The target was a probable CheD from Sulfuricurvum, a glutamine deamidase of the kind that modifies bacterial chemoreceptors. Its site combined strand residues, neighbouring loops and a short stretch of helix, and the binder was a helical minibinder of 91 residues. All structures and binding effects described here were computed, and none was measured.

Target sequence: MNTKKYIHVGEFYIGIKPTEVCTILGSCVSVCLYDRLERIGGMNHYLIPLWNGKGLQSPKYGNIAIHRLIEGMINIGCRIENLEAKIFGGGNVIDTVSQEAMMVGRKNIVIAQEVLGEYRIPVTARDVGGARGRRIMLESQTGRVLLNYINEER

Starting binder: MTDDDDRELLRRFAGGRSRRSAAELVAVLRRRAGSVPGVEAILEAAEEYLEADEPRMARALLANLLWALFVGPDPSVFSPEDREELRRIAR

A model of the two together, with the target as the first chain:
């Protein structure tokens, strides 16, 4: 019936055919894009927001991951003005007060908001932060995202 | 696989209270899990932070990577034995 895809850090997938695109998120963030007119959804998964240094660009960086997802959507016929976004992840799943560990999730959330704002793509839903991991599934044909929290304390 | 013991293990690693340094863990993870999609990219990022003298960020990235590997996709991608070995390596 529907194709099922699981994506890992640094990957993205765009569902030209109806696809259930799944991922698991700790401090990582996924941006889900959907073009309502073309009925095409895509999803990425990134861990590192923006590196201010001069290193090589990579899809693991949030700004690059989001740019590539948008470019991919456009390349198959979507238009930026028809895109809507949903943002998930960025949790403090280690349950630590370490500033560095908490900053990873927070920075990943912030970069999604900043880049999507630059493209003027509206964010229509978000479920970010907190202390729990998330399993999400994007239905590429509808843009619907199903979410389950991962409970680690039982 | 993701219980209170895993949280404590990862909290200790993120805080720098583990047997192995971040650099040592990068080397081991590259051998054991480098073929898992996305892992090599995170290891490269951790190395960039180490080269920039930001070992706390490197440890934070690695702790979050380990969390994802412990919780991770079905066993057909990463066996329970592989996950247990990673726990031993991260202590």
């Amino acid at each position: 019936m529907n194709t099922k895809k699981y994506i890992h850090v640094g990957e993205f997938y765009i569902g030209i055919k109806p696809t259930e695109v799944c991922t698991i998120l700790g401090s990582c963030v996924s941006v889900c894009l959907y073009d309502r007119l073309e009925r095409i959804g895509g999803m990425n998964h990134y861990l590192i927001p923006l590196w201010n240094g001069k290193g090589l660009q990579s899809p693991k960086y949030g700004n690059i991951a989001i740019h590539r997802l948008i470019e991919g959507m456009i390349n198959i016929g979507c238009r930026i003005e028809n895109l809507e976004a949903k943002i998930f992840g960025g949790g403090n799943v280690i349950d630590t007060v370490s500033q560095e560990a908490m900053m990873v999730g927070r920075k990943n959330i912030v970069i999604a908001q900043e880049v999507l704002g630059e493209y003027r793509i509206p964010v229509t839903a978000r479920d970010v932060g907190g202390a729990r991991g998330r399993r999400i599934m994007l239905e590429s044909q509808t843009g619907r995202v199903l979410l389950n929290y991962i409970n680690e304390e039982r | 696989m993701t219980d209170d013991d895993d949280r404590e293990l990862l909290r200790r690693f993120a805080g720098g209270r583990s047997r192995r340094s971040a650099a040592e863990l990068v080397a081991v993870l590259r051998r054991r899990a480098g073929s898992v999609p996305g892992v090599e990219a995170i290891l490269e990022a951790a190395e960039e932070y180490l080269e920039a003298d930001e070992p706390r960020m490197a440890r934070a990235l690695l702790a979050n990577l380990l969390w994802a590997l412990f919780v991770g996709p079905d066993p057909s991608v990463f066996s329970p034995e592989d996950r247990e070995e990673l726990r031993r390596i991260a202590r």

At the start, the binder's fourth helix ran across the site. Its R56, M57 and A60 met target E100, N64 hydrogen-bonded to target S27, and W67 lay against target I24, L25, G26, V93 and G133. From the first helix, L10 touched target I94 and R11 formed a salt bridge with target D95. This design was the first baseline, the best design so far, on which each variant was built.

## Variant 1: P37S/A60P/V71I

Against the target, P37S/A60P/V71I made for a worse predicted binder. Loop residue S37 kept the contact with target H8 and added a hydrogen bond to target E11, while I71 traded target I24 for I150. P60 still met target E100 and A101, but proline lacks the amide hydrogen a helix needs and may have strained the fourth helix. The pose shifted, and the R11 salt bridge and the contacts of binder Y49 and A52 with target W51 disappeared. The baseline stood.

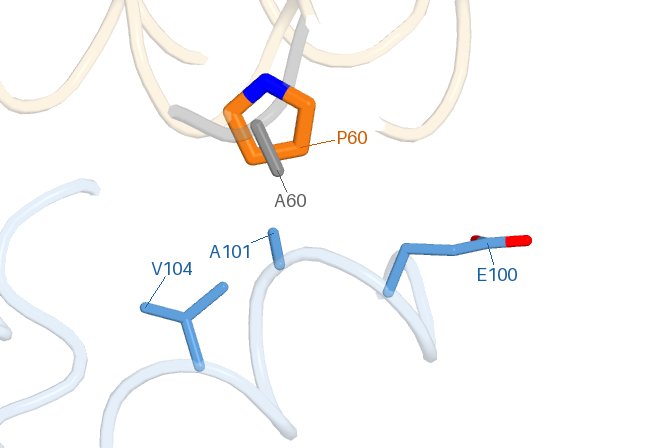
A60P near target E100, A101 and V104, with the old side chain gray, the new one orange and target residues blue. Each close-up shows one of several predicted models, with close polar atoms joined by dashes; the text counts only contacts that most of the models share.

## Variant 2: L10E/R56W/W67N

Introducing L10E/R56W/W67N sharply decreased predicted affinity, and the complex could not be placed reliably. The mutations put a charge where leucine had met target I94, removed the salt-bridge partner of target E100, and swapped a broad aromatic ring for a small amide. Losing the extensive packing of W67 was a plausible cause, though it was not isolated. The variant was dropped.

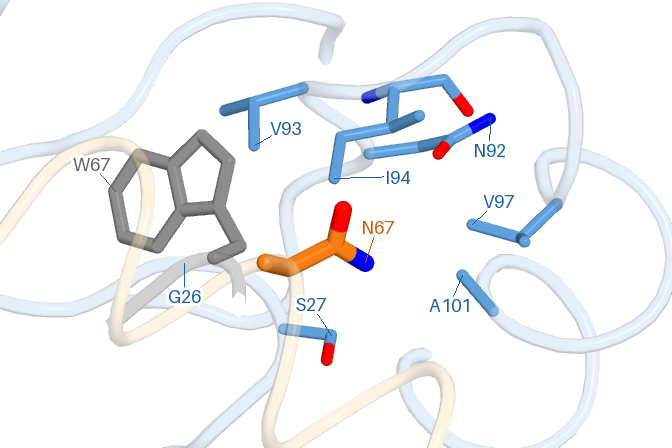
W67N amid target G26, S27, V93 and I94.

## Variant 3: A60N

With A60N, the binder was expected to bind about as strongly as before. This fourth-helix position kept target A101 but let go of E100. Binder R56 also lost its packing against E100, and R11 its bonds to target D95. Apparently a modest polar side chain was tolerated here, but the baseline kept alanine.

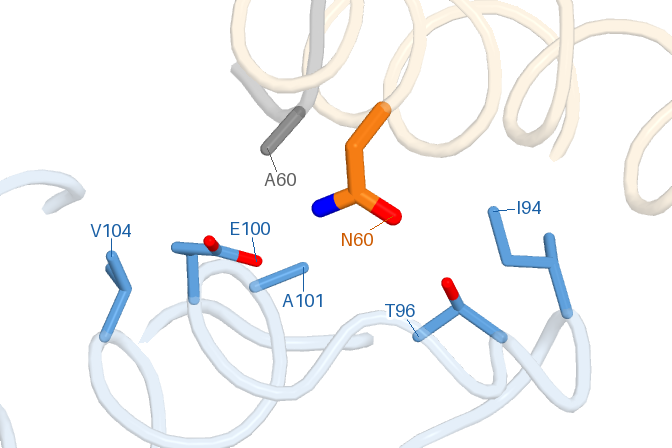
A60N beside target E100, A101 and V104.

## Variant 4: G38W

Carrying G38W, the binder was predicted to engage the target much as before. The loop glycine had only grazed target V9, whereas tryptophan rested against target H8. Binder Y49 and A52 meanwhile left target W51, which may have offset any gain. The mutation was not kept.

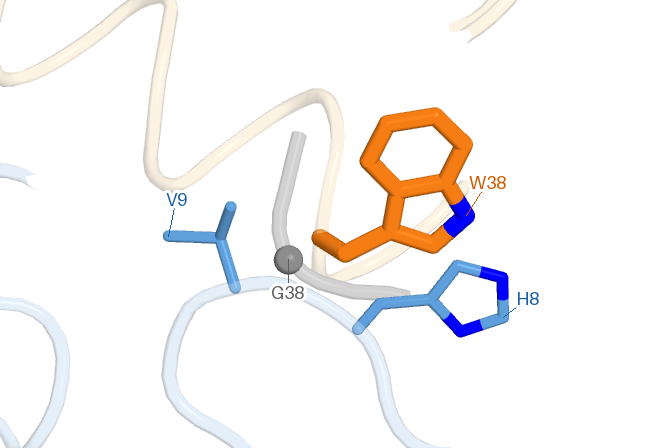
G38W next to target H8 and V9.

## Variant 5: R56Y/N64Q/A68L

R56Y/N64Q/A68L raised predicted binding over the baseline. All three lay on the fourth helix. A68 had made no lasting contact, but leucine reached target V9, I24 and H45, apparently filling a largely nonpolar gap. Q64 preserved the hydrogen bond to target S27, and its longer chain also nestled against S27 and L47. Y56 stayed on target E100 without the salt bridge, while binder Y49 and A52 left target W51 and L61 left target L47. The added packing probably outweighed these losses, although no mutation was tested alone. This became the baseline.

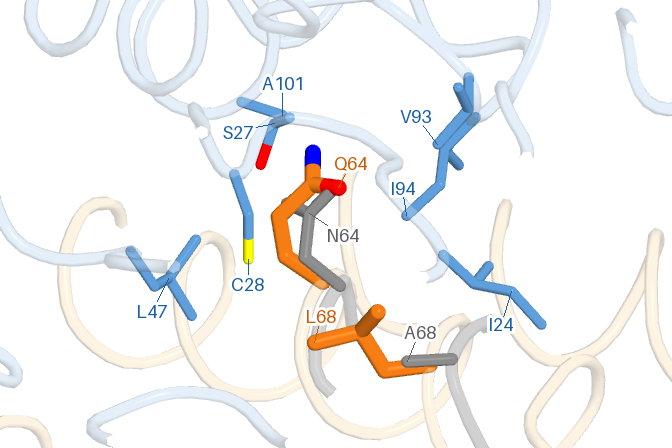
N64Q and A68L among target I24, S27, C28 and L47.

## Variant 6: R7L

R7L made for a poorer binder in the prediction. Neither side chain at this first-helix position held a stable contact with the target, yet the pose moved. Binder L10 lost target I94 and R11 lost its hydrogen bond to the D95 backbone, although L61 regained target L47 and Q64 bonded to the S27 backbone. The effect seemed indirect, perhaps through the seating of the first helix. Arginine stayed.

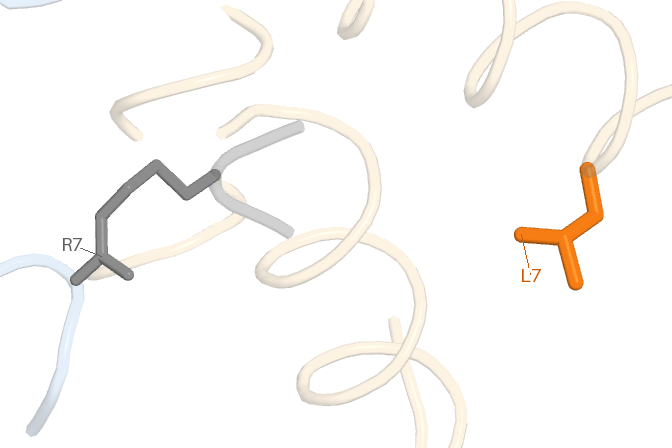
R7L, with the old binder laid onto the new pose and no target residue close enough to be drawn.

## Variant 7: M57L

Introducing M57L increased the computed affinity. Methionine at this fourth-helix position had touched target E100; leucine kept that contact and added target W51. One turn along, binder L61 recovered target L47. The branched, less flexible side chain may have seated this end of the helix better against nonpolar surface. The mutation joined the baseline.

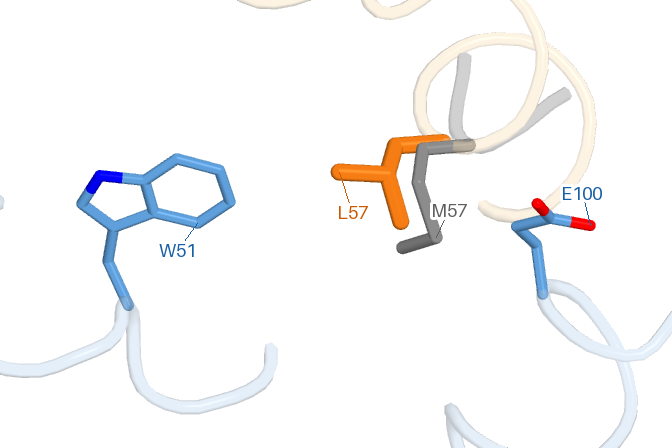
M57L with target W51 and E100.

## Variant 8: A14L/L57F/L65F

Edited by A14L/L57F/L65F, the binder was expected to bind far less strongly. In the first helix, A14 had sat against target T96 with its backbone bonded to S98; leucine added target I94 and A101 but lost that bond. F57 exchanged target W51 for M103, and F65 gave up leucine's faint touch on target L47. Binder E48 gained a hydrogen bond to target Y61, but P37, I42 and Q64 each lost a contact. Together, the larger side chains may have spoiled a close fit. None was kept.

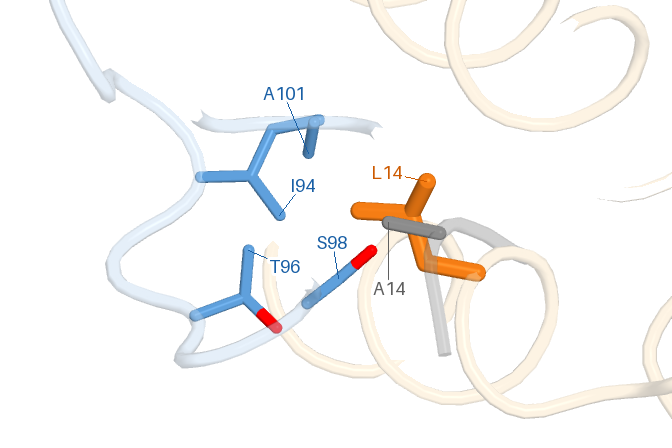
A14L near target I94, T96, S98 and A101.

## Variant 9: E48D

With E48D, the binder was predicted to bind less readily. This third-helix glutamate had no persistent partner in the baseline, and aspartate only brushed target L56. Binder I42 lost target I48, while Y49 and L57 gained contacts around target P49 and L50. These changes did not clearly explain the decline, though aspartate's weaker preference for helices may have contributed. Glutamate was retained.

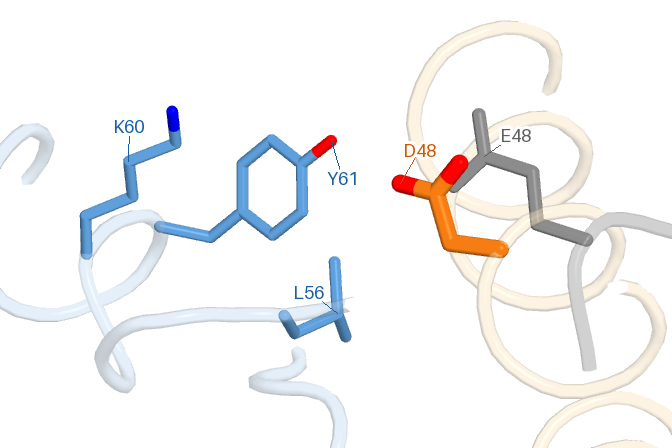
E48D near target L56, K60 and Y61.

## Variant 10: D4P/Y56R/P75A

D4P/Y56R/P75A moved predicted binding up from the baseline. The restored arginine lay against target E100 as tyrosine had, without recovering the original salt bridge. Position 4, early in the first helix, and loop position 75 had no consistent target contact before or after. However, binder D74 gained a hydrogen bond to target H8, perhaps because removing the adjacent proline freed the loop. The credit could not be divided, and all three were carried forward.

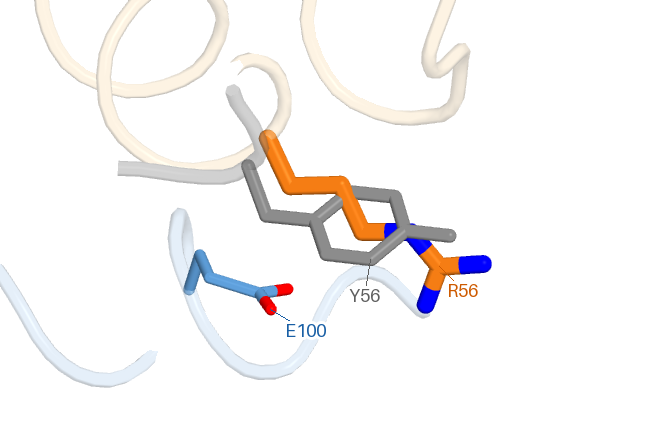
Y56R beside target E100.

## Variant 11: V36L/L61F/G72E

V36L/L61F/G72E made for a weaker modelled binder. Loop residue L36 lost valine's slight contact with target H8. On the fourth helix, F61 kept target L47 and I48 and added V104. E72, replacing a loop glycine that had skimmed target I24, leaned on it and formed a salt bridge with target R135. Other gains included a salt bridge from binder E44 to target K60, but A14 lost target T96 and S98, and I42 lost target L47. The new contacts apparently did not repay the disturbance, and the baseline held.

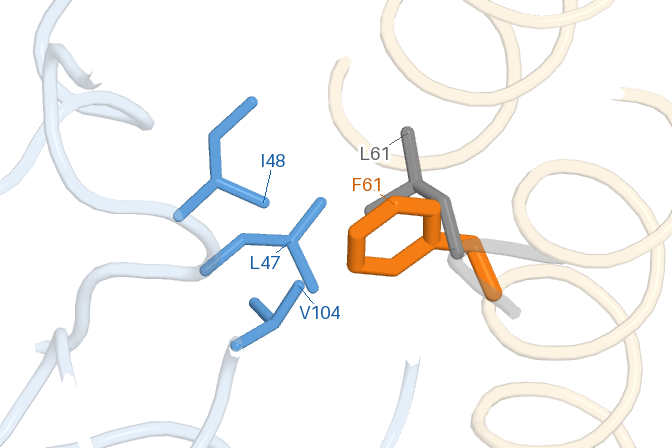
L61F against target L47, I48 and V104.

## Variant 12: L10M/G15Y/P73W

Introducing L10M/G15Y/P73W greatly decreased predicted affinity. M10 still met target I94. Y15 lay against target S98, which the first-helix glycine had scarcely reached, and loop residue W73 added target H8 to proline's contact with Y6. Elsewhere, binder A41, I42 and Q64 lost packing with target K60, I48 and L47, respectively. Large rings at the edges may have loosened the centre, so far as a combined change could tell. The variant was set aside.

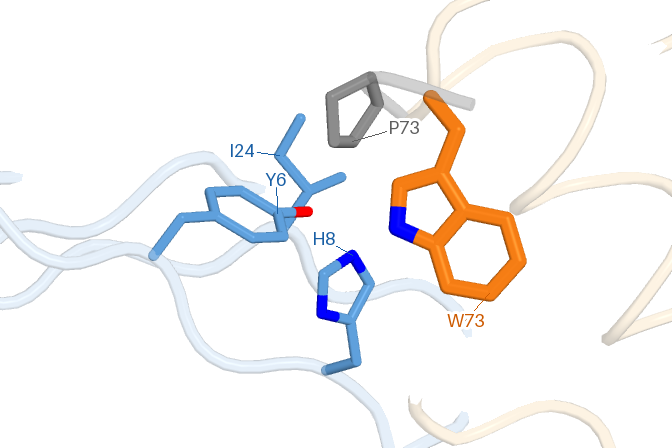
P73W near target Y6, H8 and I24.

## Variant 13: L65M

Edited by L65M, the binder was expected to hold the target about as strongly. Leucine on the fourth helix had been in marginal contact with target L47, and methionine reached V9 instead. The position seemed to accept either aliphatic side chain, and leucine remained.

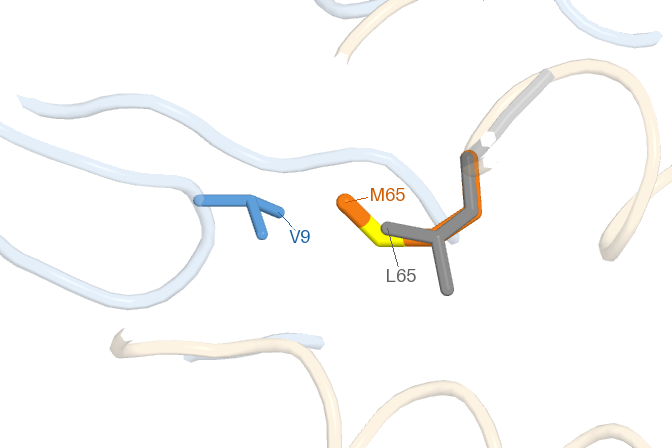
L65M next to target V9.

## Variant 14: M1K

With M1K, predicted binding stayed much as it was. The terminal methionine had grazed target I150, N151 and E152, and lysine grazed only N151. Binder T2 gained a hydrogen bond to target E152, but a bond between two probably mobile chain ends may have been worth little. The baseline was unchanged.

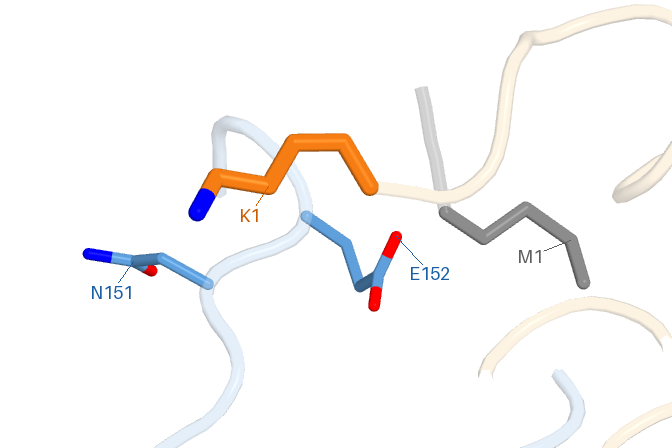
M1K near target N151 and E152.

## Variant 15: T2W/G15R/P37M

T2W/G15R/P37M sent predicted binding far below the baseline. W2 and R15, like the residues they replaced, made only glancing contacts, with target N151 and T96 respectively. M37 kept target H8 and added E11, but binder I42 and L61 both lost target I48. Replacing glycine and proline may have altered the backbone enough to loosen this nonpolar cluster. The mutations were discarded.

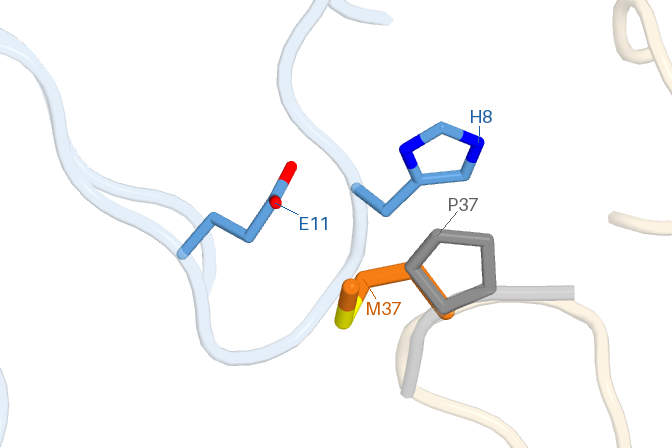
P37M with target H8 and E11.

## Variant 16: P37G/A63Q/W67P

P37G/A63Q/W67P made for a far worse predicted binder, with no dependable binding mode. P37 had rested on target H8, and A63 had just reached target I94. W67 had covered the target's I24–G26 segment, V93, I94 and G133 and hydrogen-bonded to E152. Proline removed that ring and probably disrupted the fourth helix, though the companion mutations may have contributed. The baseline stood.

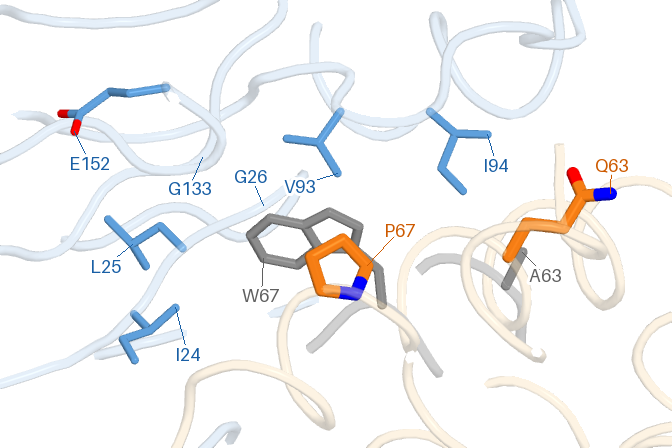
W67P and A63Q near target I24, L25, G26, V93, I94, G133 and E152.

## The resulting design

The best design was variant 10, which differed from the start by D4P/M57L/N64Q/A68L/P75A, position 56 having returned to arginine. It was predicted to bind far better than the starting design, with a confidently modelled interface.

Final binder: MTDPDDRELLRRFAGGRSRRSAAELVAVLRRRAGSVPGVEAILEAAEEYLEADEPRLARALLAQLLWLLFVGPDASVFSPEDREELRRIAR

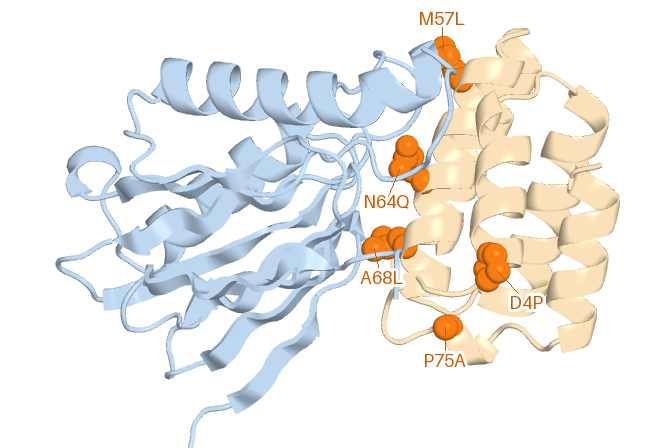
The whole final complex, with the target pale blue, the binder pale orange and side chains that differ from the start as orange spheres.

## What this target wants

The predictions favored an intact fourth helix with a closely fitted, mostly nonpolar face. That meant tryptophan at 67 over target I24–G26, V93 and I94, leucine at 68 against target V9, I24 and H45, and glutamine at 64 to combine packing with a bond to target S27. Leucine at 57, beside target E100, was the only gain traced to a single mutation. Binder I42 and L61 supplied aliphatic packing against target L47 and I48, and several poorer variants lost part of it.

Around this core, the favored design kept L10 on target I94, R11 paired with target D95, a small A14 by target T96 and S98, P37 and D74 at target H8, and P73 at target Y6. A salt bridge from position 56 appeared dispensable.

The predictions disfavored combinations that replaced W67, put proline within the fourth helix, substituted G15 or P37, or added several bulky side chains at once, though individual culprits were not isolated. They also favored keeping R7 and E48, which had little direct contact when mutated. Extra contacts at the rim brought no predicted benefit when packing at the centre was lost.